# Reading a minibinder interface on anthranilate synthase component II

Target, anthranilate synthase component II: MIIIIDNYDSFTYNLYQYIGEIQPEIEVFRNDAISVEALREMKPSHIIISPGPGFPKSAGISKSVIAELGKETPILGICLGHQAIGEVFGAKVIHAETLFHGKTSMVSHNEKNLFCGIGSPFKVARYHSLVVDKENLPEELIVTARGPAGEIMALQHRKYPIFGLQFHPESIATEAGKKIIKKFLKIEK

Starting binder, a 65-residue minibinder: QEFSEEERRYHELRMEILYLFHQLNRKAKSLEERKRYFREWGKKMRTAPPEQYEAFIEELRRRLQ

Structure prediction before any mutation:
Amino acid sequence: MIIIIDNYDSFTYNLYQYIGEIQPEIEVFRNDAISVEALREMKPSHIIISPGPGFPKSAGISKSVIAELGKETPILGICLGHQAIGEVFGAKVIHAETLFHGKTSMVSHNEKNLFCGIGSPFKVARYHSLVVDKENLPEELIVTARGPAGEIMALQHRKYPIFGLQFHPESIATEAGKKIIKKFLKIEK
Amino acid sequence: QEFSEEERRYHELRMEILYLFHQLNRKAKSLEERKRYFREWGKKMRTAPPEQYEAFIEELRRRLQ
Repeated sequence: MIIIIDNYDSFTYNLYQYIGEIQPEIEVFRNDAISVEALREMKPSHIIISPGPGFPKSAGISKSVIAELGKETPILGICLGHQAIGEVFGAKVIHAETLFHGKTSMVSHNEKNLFCGIGSPFKVARYHSLVVDKENLPEELIVTARGPAGEIMALQHRKYPIFGLQFHPESIATEAGKKIIKKFLKIEK
Repeated sequence: QEFSEEERRYHELRMEILYLFHQLNRKAKSLEERKRYFREWGKKMRTAPPEQYEAFIEELRRRLQ
């Protein structure tokens, strides 16, 4: 079963529809409607942390899910979820130099894992005022994509199957977004 | 690049359709019914012109009543 943790974001249902066509055993829980222990007992094959407003500290169970389940269960964090991954492993989340409210950027990437088989750079949709601070990034986190100003646009944990995307792969404006999501879903425990 | 006002309107309608579809799909009585719903509505959202979006919302609202 695939689980989406919804941080009260309308993009959650784009993810739900797209992923459900691939794997209909999918459920959505709001970040304050379920405990980490209840999620663990469901034995999810994958967990996706949705976009959402504000800072990761206000995103319900999102950080706890990453910290407690991410060692063995594949986790994809999108926008706010990406920032929550940053914070769990000791990075800072700060205001972006530029506000993105429905704009696209050309993003370069490492051509590995989630980006394997995707041309670099590529166009992505962005809806964020916060970024993971690139200064003093914890050693556990690898930068896997960068925006035009060198800002972090994707992260991966060095050891655990934990992946973060600052951009929105579920948006029609993100080139190859469905390929990225499919690549994540092929990752197994 | 910013989205036009028309693009924003159609985006909002798509999001409402998908939210209502999620509620409908929670009422599915079996995994096979969920598979049919996902295939049916996935195809609609990929192929239908935006002029049909309001009719889809009305259909989903009726089925949820």

The site centres on a helical stretch of the target running from Ser10 to Glu21, rich in aromatic side chains. On one side lie target Pro24 to Val28; on the other are the His101 to Thr104 strand, Tyr127 and the Ser171 to Ala173 loop. The binder covers this surface with two helices and an N-terminal loop.

All structures and binding effects described here come from computational prediction, not from experiments. Each variant is compared with the baseline, the best design up to that point.

## The first helix and its neighbour

Is binder His11 to Glu a predicted gain, loss or neutral change for binding?

Result: A predicted gain, and it becomes the baseline. Both residues rest against target Phe11 from the first helix, but glutamate also hydrogen bonds to target Tyr127. A carboxylate is a good partner for a tyrosine hydroxyl, which may explain the gain. Nearby, binder Phe3 adds packing on target Lys103 and Thr104, and binder Arg8 bonds to the backbone of target Gly102.

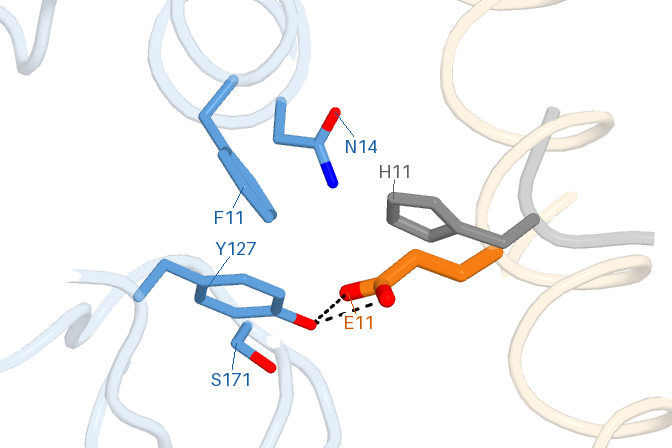
Binder His11 to Glu beside target Phe11, Asn14, Tyr127 and Ser171, with the old side chain in gray, the new one in orange and target residues in blue. These views use one predicted model apiece and draw its polar contacts as dashes; the description keeps to bonds found in a majority of the models.

Does binder Met15 to Leu improve predicted recognition of the target?

Result: No, predicted recognition worsens, and Met15 stays. Either side chain packs from the first helix against target Ser10 and Phe11, although the Arg8 bond to target Gly102 disappears. Flexible methionine may fit here better than branched leucine, but the local contacts do not show why.

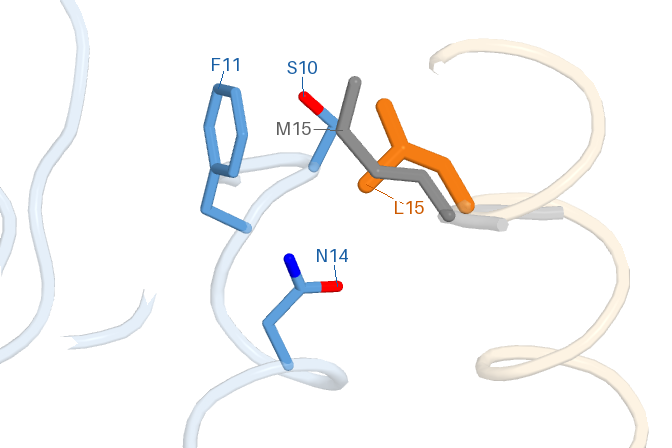
Binder Met15 to Leu near target Ser10, Phe11 and Asn14.

Is binder Phe21 to Val expected to weaken or strengthen the grip?

Result: It strengthens the predicted grip and is carried forward. Phenylalanine on the first helix lies against target Tyr16, whereas valine only grazes target Gln17. Hydrogen bonds from binder Arg8, Glu11 and Asn25 to the target also vanish, so the contacts do not explain the improvement.

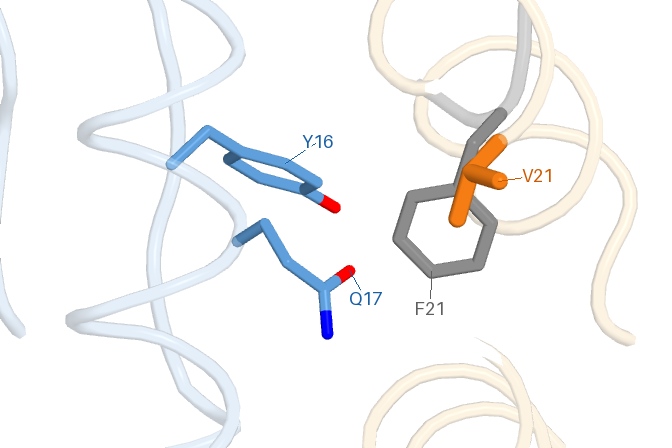
Binder Phe21 to Val near target Tyr16 and Gln17.

If we swap binder Gly42 to Leu, does the modelled hold change?

Result: Yes, the modelled hold is far weaker, so Gly42 stays. Glycine on the second helix just brushes target Gln17 and Glu21, while leucine presses against both. Binder Arg14 and His22 gain hydrogen bonds, but the N-terminal loop loses backbone bonds to target Gly102 and Thr104 and packing on Lys103. Added bulk at a close approach probably shifts the binder, with costs at the far end of the interface.

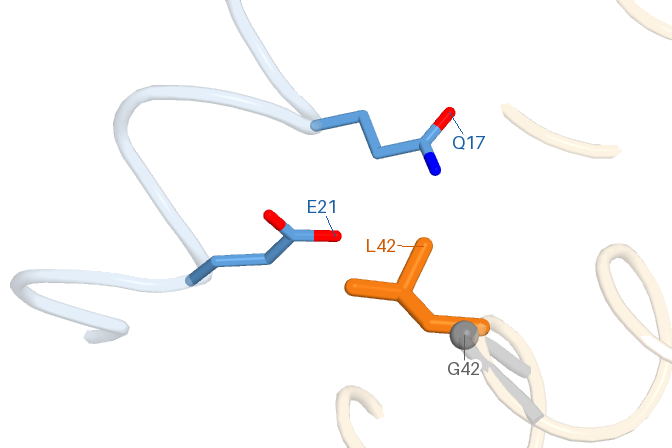
Binder Gly42 to Leu beside target Gln17 and Glu21, with the old binder superimposed on the new pose.

## The aromatic patch and the edges

Should binder His22 to Tyr count as a predicted gain, loss or neutral change?

Result: A predicted gain, giving a new baseline. Histidine on the first helix packs against target Tyr13 and Tyr16. Tyrosine keeps both and reaches Val28, and the Arg8 bond to target Gly102 returns. The longer aromatic side chain plausibly covers this largely hydrophobic patch better.

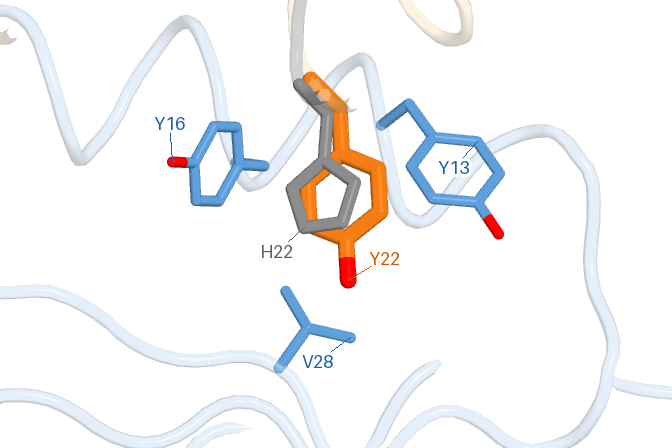
Binder His22 to Tyr with target Tyr13, Tyr16 and Val28.

Does binder Ser4 to Thr improve recognition in the model?

Result: No, predicted recognition is about the same, and Ser4 stays. Neither residue makes a lasting target contact from this loop position. The Arg8 bond to target Gly102 drops out again, suggesting that it is a poor guide to outcome by itself.

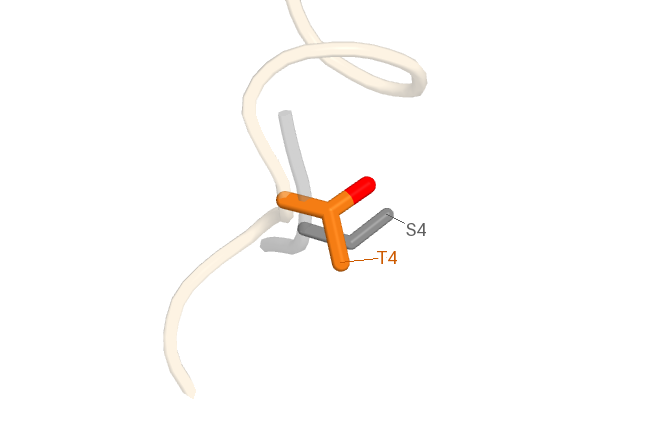
Binder Ser4 to Thr, with no target residue close enough to draw.

Would binder Lys35 to Arg loosen or tighten the predicted grip?

Result: Neither; the predicted grip is essentially unchanged, and Lys35 stays. Both long, positive side chains lie against target Pro24 from the second helix. New hydrogen bonds from binder Gln1 to target Thr104 and from binder Arg34 to the Pro24 backbone bring no clear benefit.

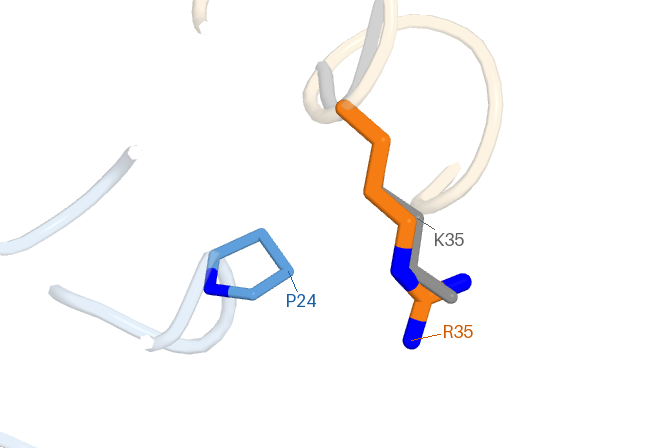
Binder Lys35 to Arg beside target Pro24.

With binder Arg14 to Tyr and Tyr22 to His together, is the hold predicted to differ?

Result: Yes, the predicted hold is much weaker, and the pair is dropped. On the first helix, Tyr14 keeps arginine's contact with target Ile172 and adds Asn14, while His22 gives up target Val28. Binder Glu11 gains packing on target Tyr127, and Arg8 loses its Gly102 bond. The earlier comparison at position 22 suggests that histidine contributes, but the share due to Tyr14 is unknown.

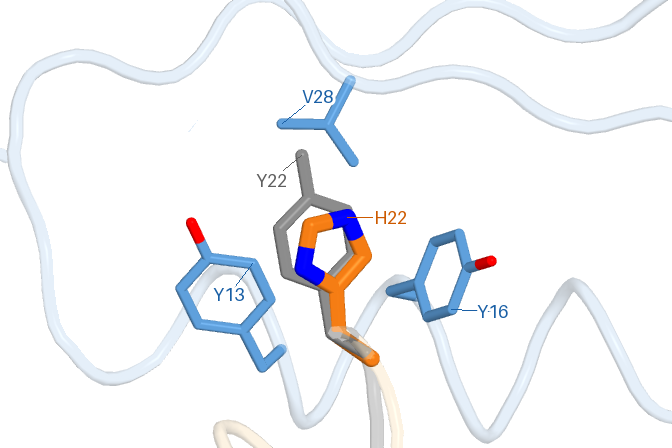
Binder Tyr22 to His with target Tyr13, Tyr16 and Val28.

## The N-terminal loop and the Ile172 region

Do binder Phe3 to Gln and Met15 to Asp together make a predicted gain, loss or neutral change?

Result: A predicted loss, so the baseline stands. Phe3 packs against target Gly102, Lys103, Thr104, Tyr127 and Ala173, and its backbone bonds to Gly102. Gln3 keeps no stable contact, and binder Gln1 and Arg8 lose their bonds to that strand. Asp15 leaves target Phe11 and only skims Ser10. Both substitutions replace hydrophobic packing with a polar group, so either could be responsible.

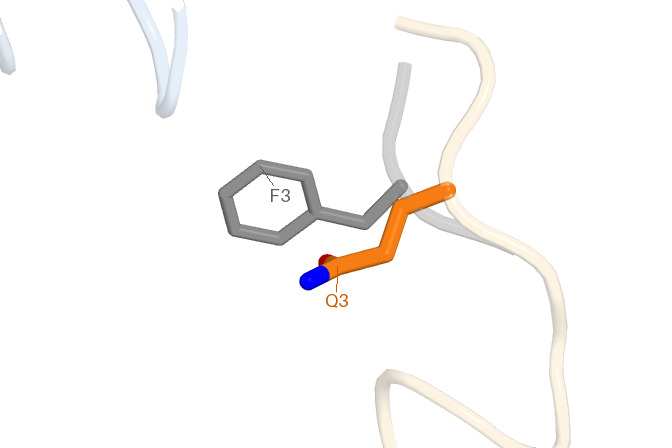
Binder Phe3 to Gln, with the old binder superimposed on the new pose and no target residue close enough to draw.

Does combining binder Tyr10 to Asn with Arg14 to Val improve predicted recognition?

Result: Yes, predicted recognition improves, and both join the baseline. Tyr10 on the first helix has no persistent target contact, while Asn10 lightly touches target Ile172. Val14 packs on Ile172, as arginine does. Binder Glu11 now lies against target Ser171 and hydrogen bonds to it and to the Ile172 backbone. Smaller neighbours may let the glutamate settle against this loop, though neither substitution can be credited alone.

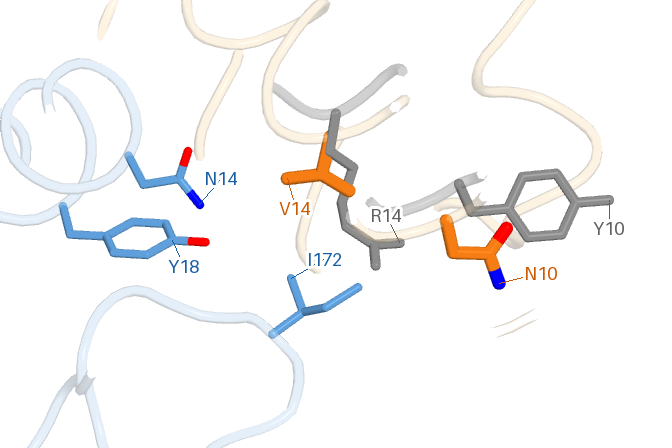
Binder Arg14 to Val and Tyr10 to Asn near target Asn14, Tyr18 and Ile172.

Are binder Phe3 to Asn and Val21 to Ile together expected to weaken or strengthen the grip?

Result: They weaken the predicted grip and are not kept. Asn3 loses all of phenylalanine's steady contacts. The Gln1 backbone bond to target Thr104 and the Glu2 salt bridge to target Lys103 go too. Ile21, like valine, only grazes target Gln17. Release of the loop is the likelier cause, although this pair does not isolate it.

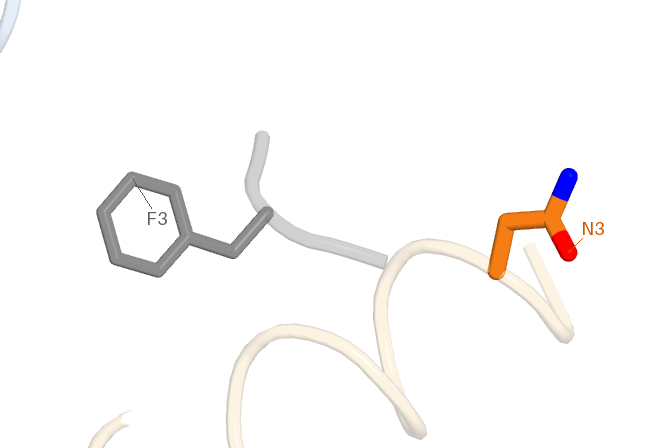
Binder Phe3 to Asn, with the old binder superimposed on the new pose and no target residue near enough to show.

If we swap in binder Glu2 to Pro and Glu11 to Met, does the modelled hold change?

Result: Yes, the modelled hold weakens, and both glutamates stay. Pro2 forfeits the salt bridge to target Lys103 and just brushes Gly102. Met11 scarcely reaches target Tyr127, giving up packing on Phe11 and hydrogen bonds to Tyr127, Ser171 and the Ile172 backbone. Binder Leu18 also loses contact with target Tyr18. Either missing carboxylate could matter.

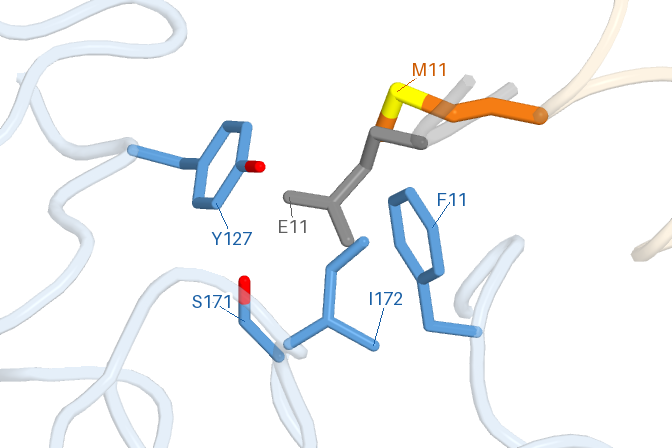
Binder Glu11 to Met with target Phe11, Tyr127, Ser171 and Ile172.

## Along the first helix

Is binder Asn10 to Tyr with Tyr22 to His a predicted gain, loss or neutral change?

Result: A predicted loss, leaving the baseline in place. Position 10 touches target Ile172 only lightly with either residue, while His22 again falls short of target Val28. This agrees with the earlier preference for Tyr22, though Tyr10 may contribute.

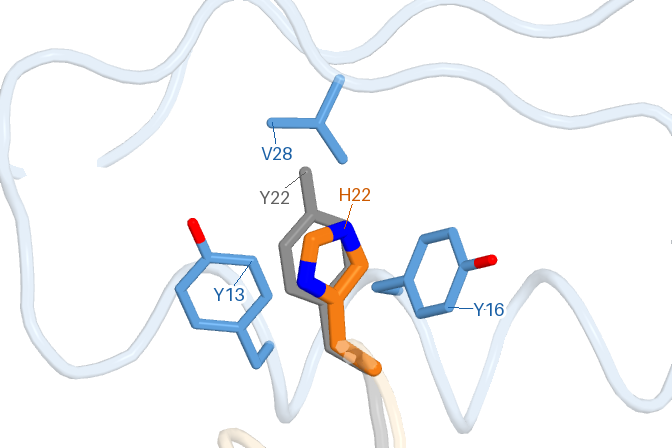
Binder Tyr22 to His beside target Tyr13, Tyr16 and Val28.

Does binder Tyr22 to Trp improve predicted recognition?

Result: No, predicted recognition is about the same, and Tyr22 stays. Tryptophan packs on target Tyr13 and Tyr16 but misses Val28, as histidine does. Val28 contact therefore cannot be the whole explanation; a larger aromatic surface may be what counts.

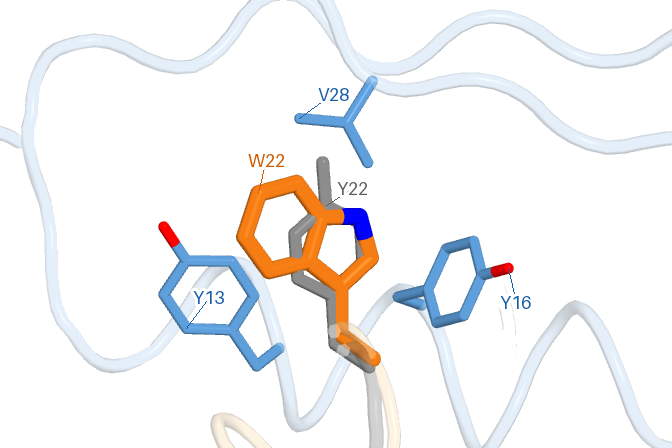
Binder Tyr22 to Trp with target Tyr13, Tyr16 and Val28.

Would binder Val14 to Thr loosen or tighten the computed grip?

Result: Neither; the computed grip hardly changes, and Val14 stays. These similarly shaped, branched side chains both pack on target Ile172, so a hydroxyl appears tolerable here.

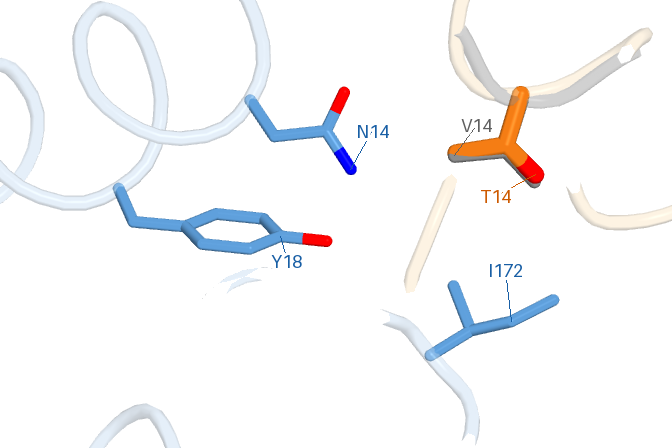
Binder Val14 to Thr near target Asn14, Tyr18 and Ile172.

## What this target wants

The best design carries Tyr10 to Asn, His11 to Glu, Arg14 to Val, Phe21 to Val and His22 to Tyr. It is predicted to bind far better than the starting binder, with a confidently modelled interface.

Final binder: QEFSEEERRNEELVMEILYLVYQLNRKAKSLEERKRYFREWGKKMRTAPPEQYEAFIEELRRRLQ

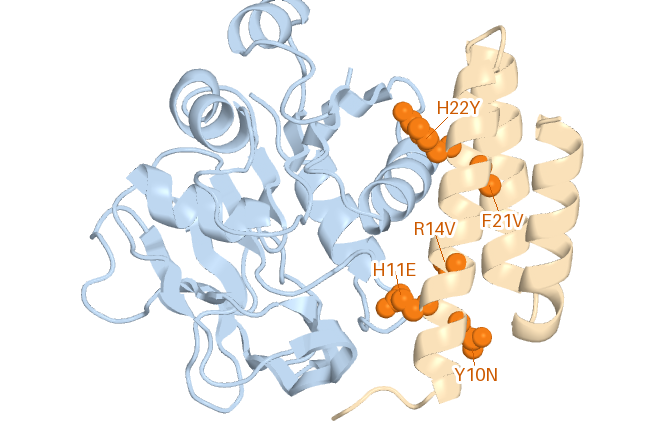
The final complex, with the target in pale blue, the binder in pale orange and side chains that differ from the start as orange spheres.

The predictions favor glutamate at binder position 11, among target Tyr127, Ser171 and Ile172, and a large aromatic residue at 22, against target Tyr13 and Tyr16. They prefer methionine to leucine at 15 and valine to phenylalanine at 21. Asn10 with valine or threonine at 14 suits the Ile172 region. Binder Phe3 appears to anchor the loop on the target strand, with Glu2 pairing with target Lys103, although both are tested only in paired substitutions.

Binder Leu18 and Phe38 pack broadly on the central target helix, while binder Arg34 and Arg46 form salt bridges with target Glu27 and Glu21, respectively. None is varied, so their preferences remain untested.

The predictions argue against bulk at binder position 42, a return to histidine at 22, and combinations that replace Phe3 with a polar residue or remove both Glu2 and Glu11.